The target is an IPT/TIG domain-containing protein from Blastococcus, possibly a single domain of it, and the binder is a nanobody.

Target sequence: MSEPGVLELGTGFRDDDVSVLVDGREVWSAAGVTTDYSVGLAAVVPLPATGPGEIEVRVGDRARGTRQVQGQAAAGPLRLRCDLDPAGAMALGTAPEGPVF

Starting nanobody: QVQLQESGGGLVQAGGSLRLSCAASGSIFRLYFMGWYRQAPGKEREFVAAIFWDGSTYYADSVKGRFTISRDNAKNTVYLQMNSLKPEDTAVYYCAVVDVTPRVKAYWGQGTQVTVSS

Predicted starting complex, target first:
């Protein structure tokens, strides 16, 4: 079954335990999440149906963020992206076009 | 394990064309994208073109309109058609395949040299 969208876990991940929740329900988790800086990605998380909802990303005890999302974008599957800066602040939003370094 | 075999590089005059190929063999769990990167001597590696799991394609601004990425589903092969080549396109071109097994696995080719003479 094709997935309606994805969440990229991008830069700033360092052997992290990550949980991703949709409307409060965990849909993905992994340990040891680490950014591969050659391609700017740590993981690609499949997202369930694209109706309106809240995405939450938890990164151990050091970072957490939420984002309200609308349904499917007119032009294709929803691509979201989560990046962490060196201080652990989280950016969670629409992924840029193409690969990110 | 995924293995990548690149071909199609060489020496070409400015304004000419080359077609790069990258054949992927082995097991891909969940393909995210296949693409091309390049690195000129003394410069950082840069993105050139990618084709994603849903068939969408993306290009660096410097090559848009001149390069075309495509995939042959039957052969697990990605191609880069490079037209209107310029001396600044001179670089080693690397194929990449990004597979996902909840975490990212990036596979890289050995690189193929493209040299564009003026």
């Amino acid at each position: 079954m094709s997935e309606p969208g994805v969440l990229e876990l991008g830069t700033g991940f360092r052997d992290d335990d990550v949980s991703v929740l949709v409307d409060g329900r965990e849909v993905w988790s992994a340990a040891g999440v680490t950014t591969d800086y050659s391609v700017g990605l740590a993981a690609v998380v499949p997202l369930p149906a694209t109706g309106p909802g809240e995405i939450e990303v938890r990164v151990g005890d050091r970072a957490r963020g939420t984002r309200q999302v609308q349904g499917q974008a007119a032009a294709g599957p929803l691509r979201l992206r989560c990046d962490l800066d060196p201080a652990g602040a989280m950016a969670l939003g629409t992924a840029p076009e193409g690969p990110v370094f | 394990q995924v293995q990548l075999q690149e071909s199609g590089g060489g020496l070409v005059q400015a304004g000419g064309s080359l077609r790069l190929s990258c054949a992927a063999s082995g097991s891909i769990f969940r393909l995210y994208f296949m693409g091309w990167y390049r690195q000129a001597p003394g410069k950082e590696r840069e993105f050139v073109a990618a084709i994603f799991w849903d068939g969408s394609t993306y290009y660096a601004d410097s090559v848009k309109g001149r390069f075309t990425i495509s995939r042959d589903n039957a052969k697990n092969t990605v191609y880069l058609q490079m037209n209107s080549l310029k001396p600044e396109d001179t670089a080693v071109y690397y194929c990449a395949v990004v597979d996902v097994t909840p975490r990212v696995k990036a596979y890289w080719g050995q690189g193929t040299q493209v040299t564009v003479s003026s």

Numbering runs sequentially along each chain, not by an antibody scheme. The structures and the binding outcomes predicted from them are all computational, not measured.

The site is a set of strands with their flanking loops. Target Val6, Val39 and Leu41 through Val44 offer a largely hydrophobic surface, joined by Trp28, the charged Glu8 and Arg79, and a loop spanning Glu97 to Pro99. The starting nanobody sets CDR1 against target Val6 and Glu8, CDR2 against Arg79 and that loop, and CDR3 along the stretch from Val39 to Val44. Every substitution is in the nanobody, and each mutant is made from the best design so far, the template.

## Mutant 1

By the model's reckoning, the Arg30→Asn, Tyr58→Asn mutant is about as good a binder as the starting design, which remains the template. Arg30 only grazes target Glu3 and Pro46, so little seems lost when Asn30 finds no steady partner. In CDR2, Asn58 keeps the tyrosine's contact with target Glu97 but lets go of Gly98.

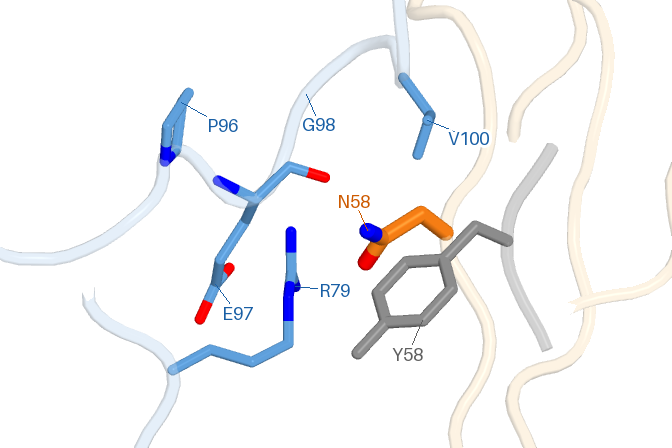
Tyr58→Asn near target Arg79, Glu97 and Gly98, with the old side chain gray, the new one orange and target residues blue. Here and below, any dashes link polar atoms that lie close in one sampled model; some don't hold up in repeat predictions, and the text doesn't count them.

## Mutant 2

Set against the template, the Ala50→Arg, Asp54→Glu mutant is predicted to bind tighter, and both CDR2 substitutions are carried forward. Asp54 has no stable contact, whereas glutamate, one methylene longer, reaches target Pro77. Arg50 merely brushes target Gly98, Pro99 and Val100, where alanine sat against Pro99, and several other contacts with that end of the target disappear. The contacts do not clearly explain the gain.

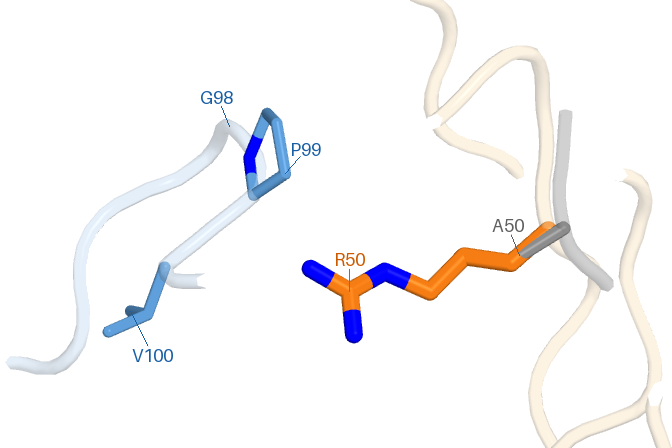
Ala50→Arg beside target Gly98, Pro99 and Val100.

## Mutant 3

For predicted binding, Arg103→Ile with Val104→Ile is beneficial, and this mutant becomes the template. In CDR3, position 103 trades a hydrogen bond to the target Gly32 backbone for light contact with Ala42 and Ala43. Ile104 keeps valine's packing against target Leu41, Ala42 and Ala43, adds Asp36, and forms a main-chain hydrogen bond with the Ala42 backbone. The loop probably seats better along the strand, though either substitution could be responsible.

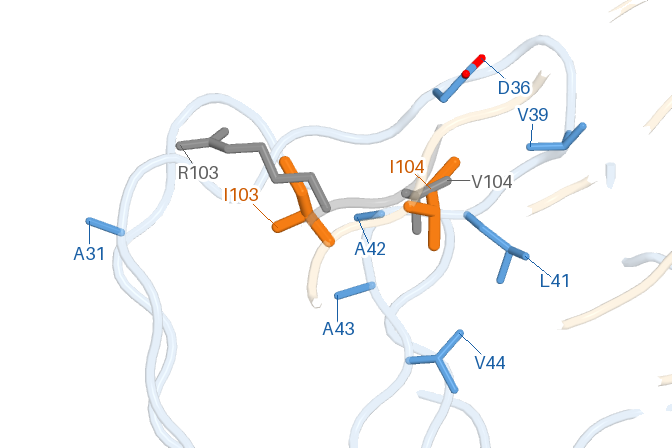
Arg103→Ile and Val104→Ile with target Asp36 and Leu41 through Val44.

## Mutant 4

The model makes the double reversion Arg50→Ala, Glu54→Asp a far weaker binder than the template, which is kept. In the template, Arg50 rests on target Pro99, while Glu54 touches Pro77 and now forms a salt bridge with target Arg79. The mutant cannot be placed reliably. The longer pair of side chains thus appears to matter with the new CDR3 as well.

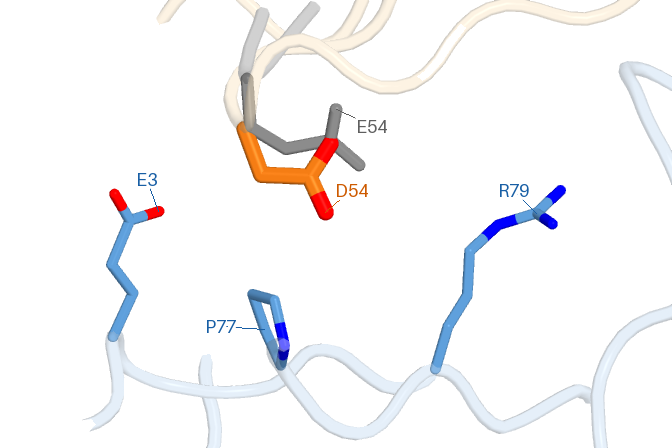
Glu54→Asp near target Glu3, Pro77 and Arg79.

## Mutant 5

With Arg50→Ala and Trp53→Phe, computed binding is much weaker than the template's, and neither is retained. The template's Arg50 lies against target Pro99 and its Trp53 against target Val6; the mutant has no dependable pose. Both substitutions shrink CDR2 side chains and may cost it packing, and keeping Glu54 is not enough to compensate.

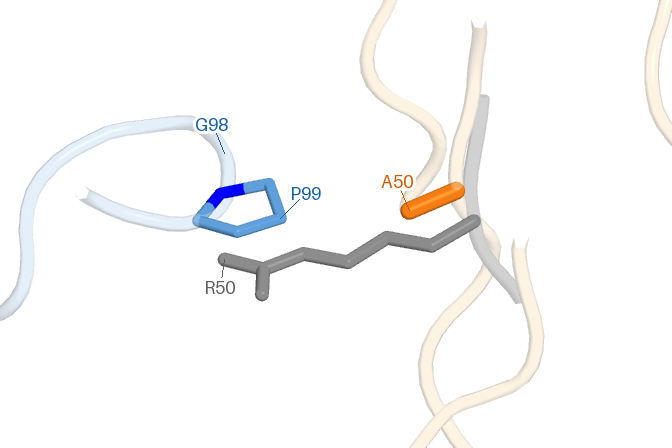
Arg50→Ala beside target Gly98 and Pro99.

## Mutant 6

Val98→Trp with Ile103→Glu is severely detrimental to modelled binding, so the template stands. Val98 sits on target Val39 and Ile103 skims Ala42 and Ala43, but no convincing complex emerges for the mutant. An indole may be too bulky at the base of CDR3, and a carboxylate may be poorly accommodated beside the two alanines.

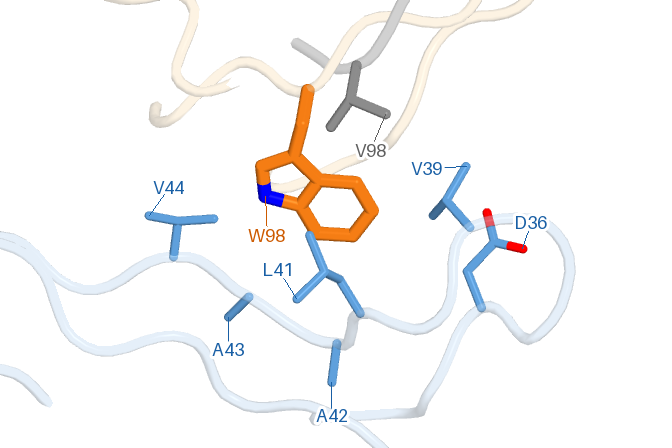
Val98→Trp with target Asp36, Val39 and Leu41.

## Mutant 7

According to the model, the Arg50→Ala, Ile103→Arg mutant is a far weaker binder, and it is set aside. Ala50 still meets target Pro99, and Phe52 and Trp53 even gain contacts. In CDR3, however, Arg103 loses isoleucine's light touch on target Ala42 and Ala43, and Ile104 parts from target Asp36. These shifts look modest for so large a drop.

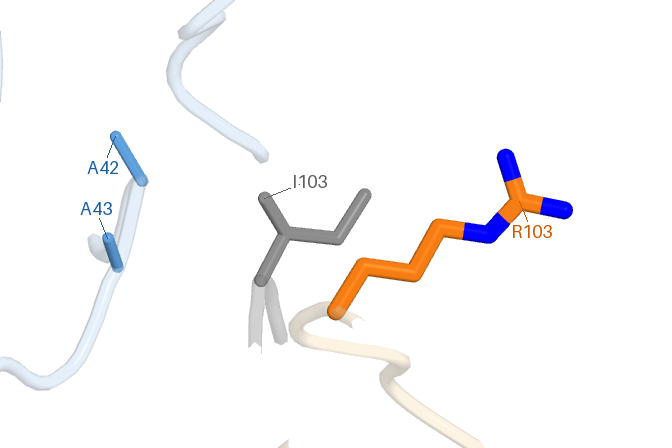
Ile103→Arg beside target Ala42 and Ala43.

## Mutant 8

The Tyr58→Ile, Ile104→Leu mutant and the template are expected to bind about equally, so the template is unchanged. Ile58 holds on to target Glu97 and Gly98 but cannot make tyrosine's hydrogen bond to Arg79. Leu104 covers target Leu41, Ala42 and Ala43 without the Asp36 contact or the main-chain bond. This suggests that hydrophobic filling at 104 matters more than either.

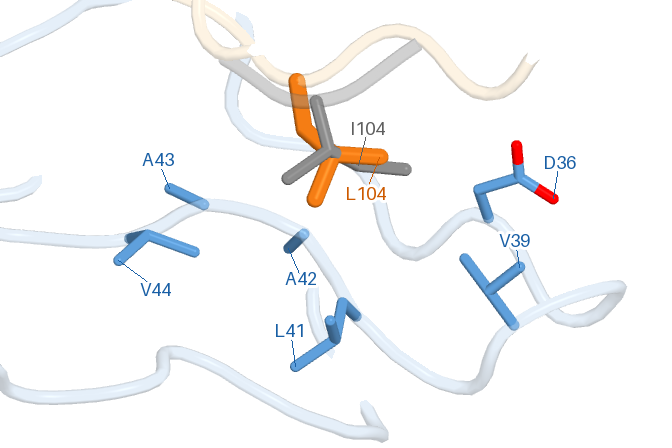
Ile104→Leu with target Asp36 and Leu41 through Val44.

## Mutant 9

Together, Tyr32→Arg and Ile103→Glu are predicted to be highly detrimental, and both are dropped. Tyr32 in CDR1 lays its ring against target Leu41 and Val44 and hydrogen-bonds to Glu8. Arginine could in principle pair with that glutamate, but it is a poor substitute for the ring. With no trustworthy pose, and Glu103 again replacing a residue beside target Ala42 and Ala43, the blame cannot be divided.

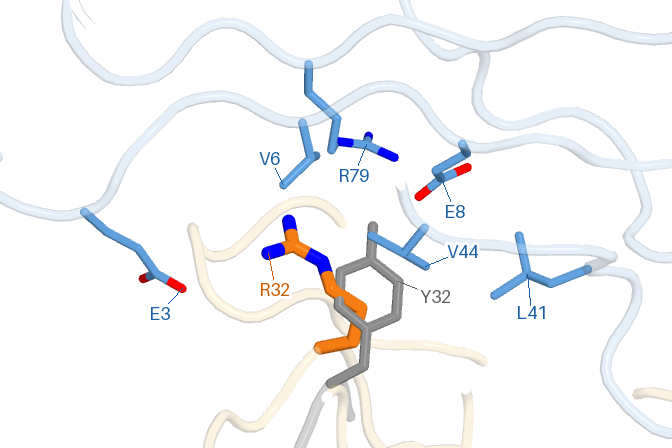
Tyr32→Arg among target Val6, Glu8, Leu41, Val44 and Arg79.

## Mutant 10

As modelled, the Arg50→Ser, Val98→Trp mutant is a much weaker binder than the template, which carries on. The substitutions replace residues that meet target Pro99 and Val39, respectively, and the nanobody's placement becomes uncertain. This mutant and mutant 6 share Trp98 and both fare badly, consistent with crowding, but each has a second suspect.

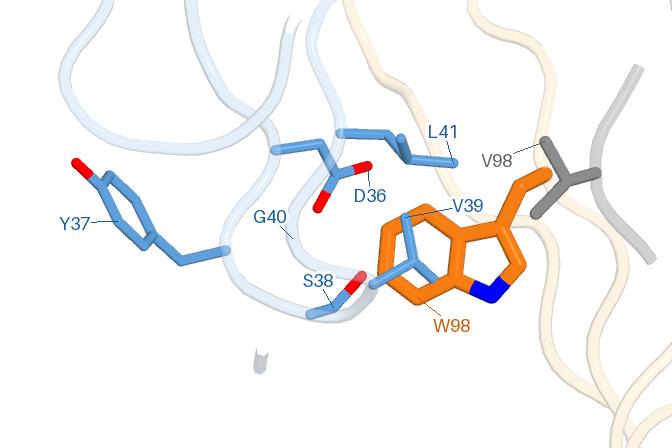
Val98→Trp near target Asp36 through Leu41, with the mutant laid onto the template's pose.

## Mutant 11

Compared with the template, the Pro102→His, Ile103→Leu mutant is predicted to bind tighter, and it takes over as template. Two residues that only skimmed the surface give way to two that pack against target Trp28, and His102 also hydrogen-bonds to the target Ser29 backbone. Elsewhere, Arg30 bonds to the backbone of target Val44 and Trp53 reaches Pro77, while Ile104 leaves Asp36. Fuller engagement of the Trp28 indole is a plausible source of the gain.

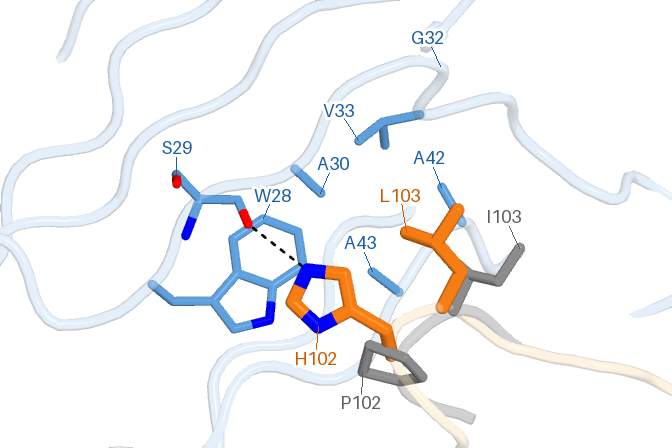
Pro102→His and Ile103→Leu with target Trp28, Ser29, Ala42 and Ala43.

## Mutant 12

For computed binding, Leu103→Ile with Ile104→Val is strongly detrimental, and the template is retained. Val104 still touches target Leu41, Ala42 and Ala43 but falls short of Val44. Both Ile103 and His102 come away from target Trp28, and the newly gained contacts of Arg30 and Trp53 vanish. Two conservative substitutions seem enough to loosen the fit well beyond CDR3.

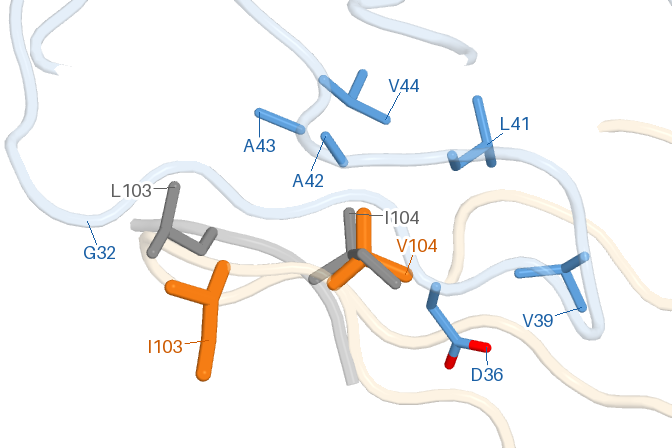
Leu103→Ile and Ile104→Val with target Gly32, Val39 and Leu41 through Val44.

## Mutant 13

The model rates the Phe52→Tyr, Leu103→Ile mutant about level with the template, which stays. Tyr52 adds a hydrogen bond to the ring's packing on target Arg79, and this time Ile103 keeps target Trp28 and adds Ala43. Nanobody Tyr37 and Arg50 bond to the target Phe101 backbone, while Arg30 loses Val44 and Ile104 loses Ala42. Since Ile103 is tolerated here, Val104 is the likelier culprit in mutant 12, unless Tyr52 is masking a cost.

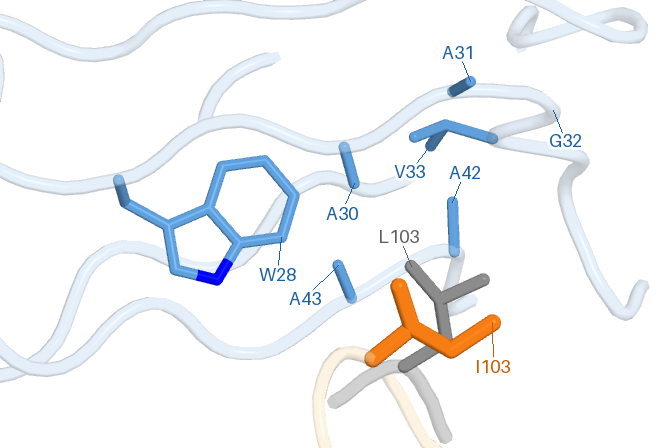
Leu103→Ile near target Trp28, Ala42 and Ala43.

## Mutant 14

Next to the template, the Arg50→Leu, Leu103→Val mutant is expected to bind far more weakly, and it goes no further. No reliable pose is found. Valine may be too short to reach target Trp28 as Leu103 does. Arg50 only glances off target Glu97 through Pro99, so its contacts say little about what replacing it costs.

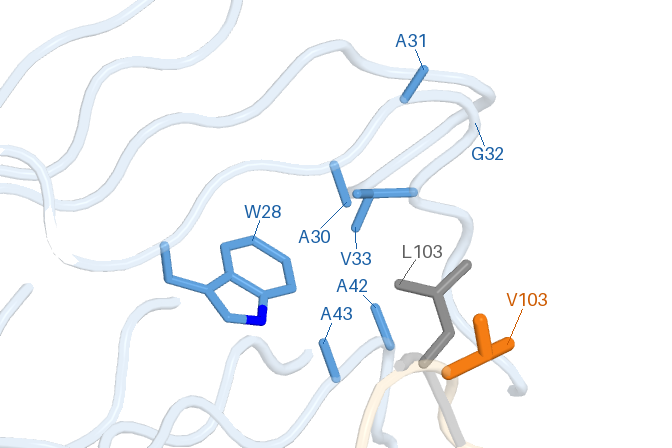
Leu103→Val near target Trp28, Ala42 and Ala43, with the mutant superimposed on the template's pose.

## Mutant 15

Phe52→Tyr with His102→Pro is roughly neutral for predicted binding, leaving the template in place. Pro102 lacks histidine's bond to target Ser29 and only grazes Trp28, Ala43 and Val44. Tyr52 stays on target Arg79, the bonds to target Phe101 reappear, and Trp53 slips off Pro77. Either His102 is dispensable when Leu103 is present, or the gains elsewhere offset its loss.

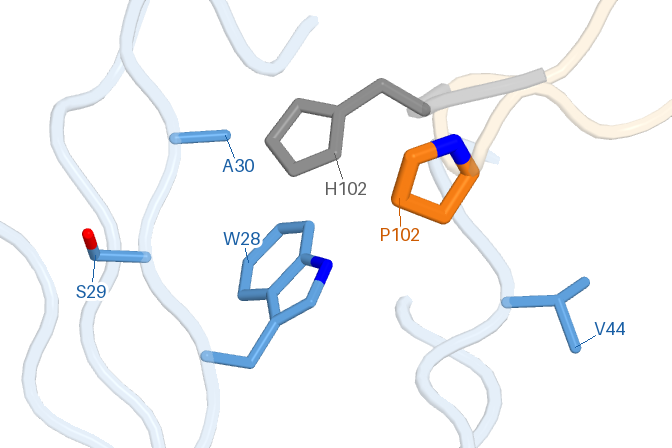
His102→Pro beside target Trp28, Ser29, Ala30 and Val44.

## Mutant 16

By the model's estimate, the Tyr58→Lys, Ala106→Arg mutant is a far weaker binder, and it is not adopted. In the template, Tyr58 engages target Arg79 and Glu97, and Ala106 nestles against target Val39; the mutant finds no settled position. Since 58 has accepted asparagine and isoleucine, suspicion falls on a large, charged Arg106 beside a hydrophobic residue, though Lys58 could also repel target Arg79.

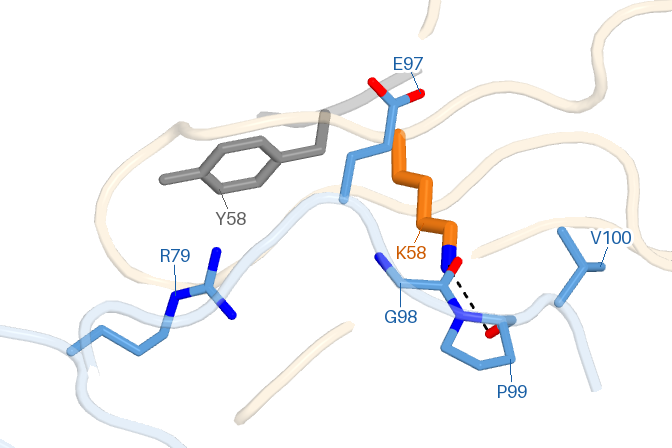
Tyr58→Lys near target Arg79 and Glu97 through Val100.

## Mutant 17

With Tyr32→Leu and Arg50→Phe, predicted binding falls far below that of the template, which is kept. The pose is too uncertain to read. Leucine is hydrophobic enough for target Val6, Leu41 and Val44 but cannot reproduce tyrosine's hydrogen bond to Glu8. Losing Arg50 from beside target Glu97 through Pro99 could equally explain the result.

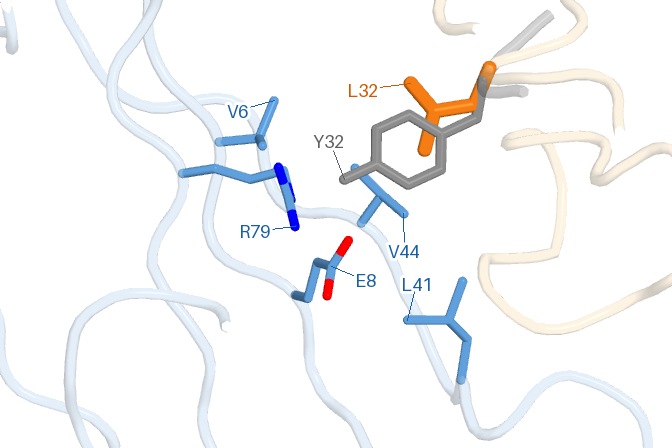
Tyr32→Leu among target Val6, Glu8, Leu41 and Val44, with the mutant overlaid on the template's pose.

## The final design and what the target favors

The best design is mutant 11, predicted to bind far better than the start, with an interface modelled at moderate confidence. It carries Ala50→Arg, Asp54→Glu, Pro102→His, Arg103→Leu and Val104→Ile.

Final nanobody: QVQLQESGGGLVQAGGSLRLSCAASGSIFRLYFMGWYRQAPGKEREFVARIFWEGSTYYADSVKGRFTISRDNAKNTVYLQMNSLKPEDTAVYYCAVVDVTHLIKAYWGQGTQVTVSS

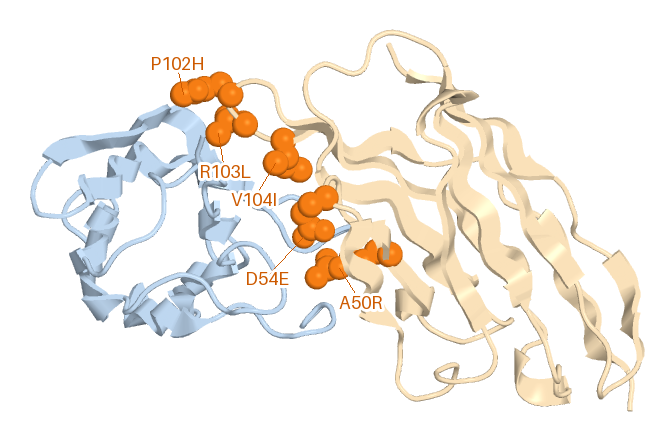
The final complex, with the target pale blue, the nanobody pale orange and side chains that differ from the start as orange spheres.

Because substitutions always come in pairs, preferences at single positions are inferences. The predictions favor a hydrophobic CDR3 face: isoleucine or leucine at 104 against the target stretch from Leu41 to Val44, and leucine at 103 against target Trp28, with isoleucine acceptable in some settings. Histidine fits at 102, although proline can serve alongside Tyr52. Compact Val98 and Ala106, with framework Trp108, cover target Val39.

In the other loops, they favor Tyr32, offering a ring to the hydrophobic surface and a hydroxyl to target Glu8, and aromatics at 52 and 53 against target Arg79, Val6 and Pro77. They also favor Arg50 together with Glu54. Every mutant that gives up Arg50 is predicted to bind far more weakly, although its sparse contacts do not show why. Position 58 is more forgiving of uncharged replacements.

The predictions argue against bulk at 98 or 106, charge at 103, shortening 103 or 104 to valine, and replacing Tyr32 or Arg50.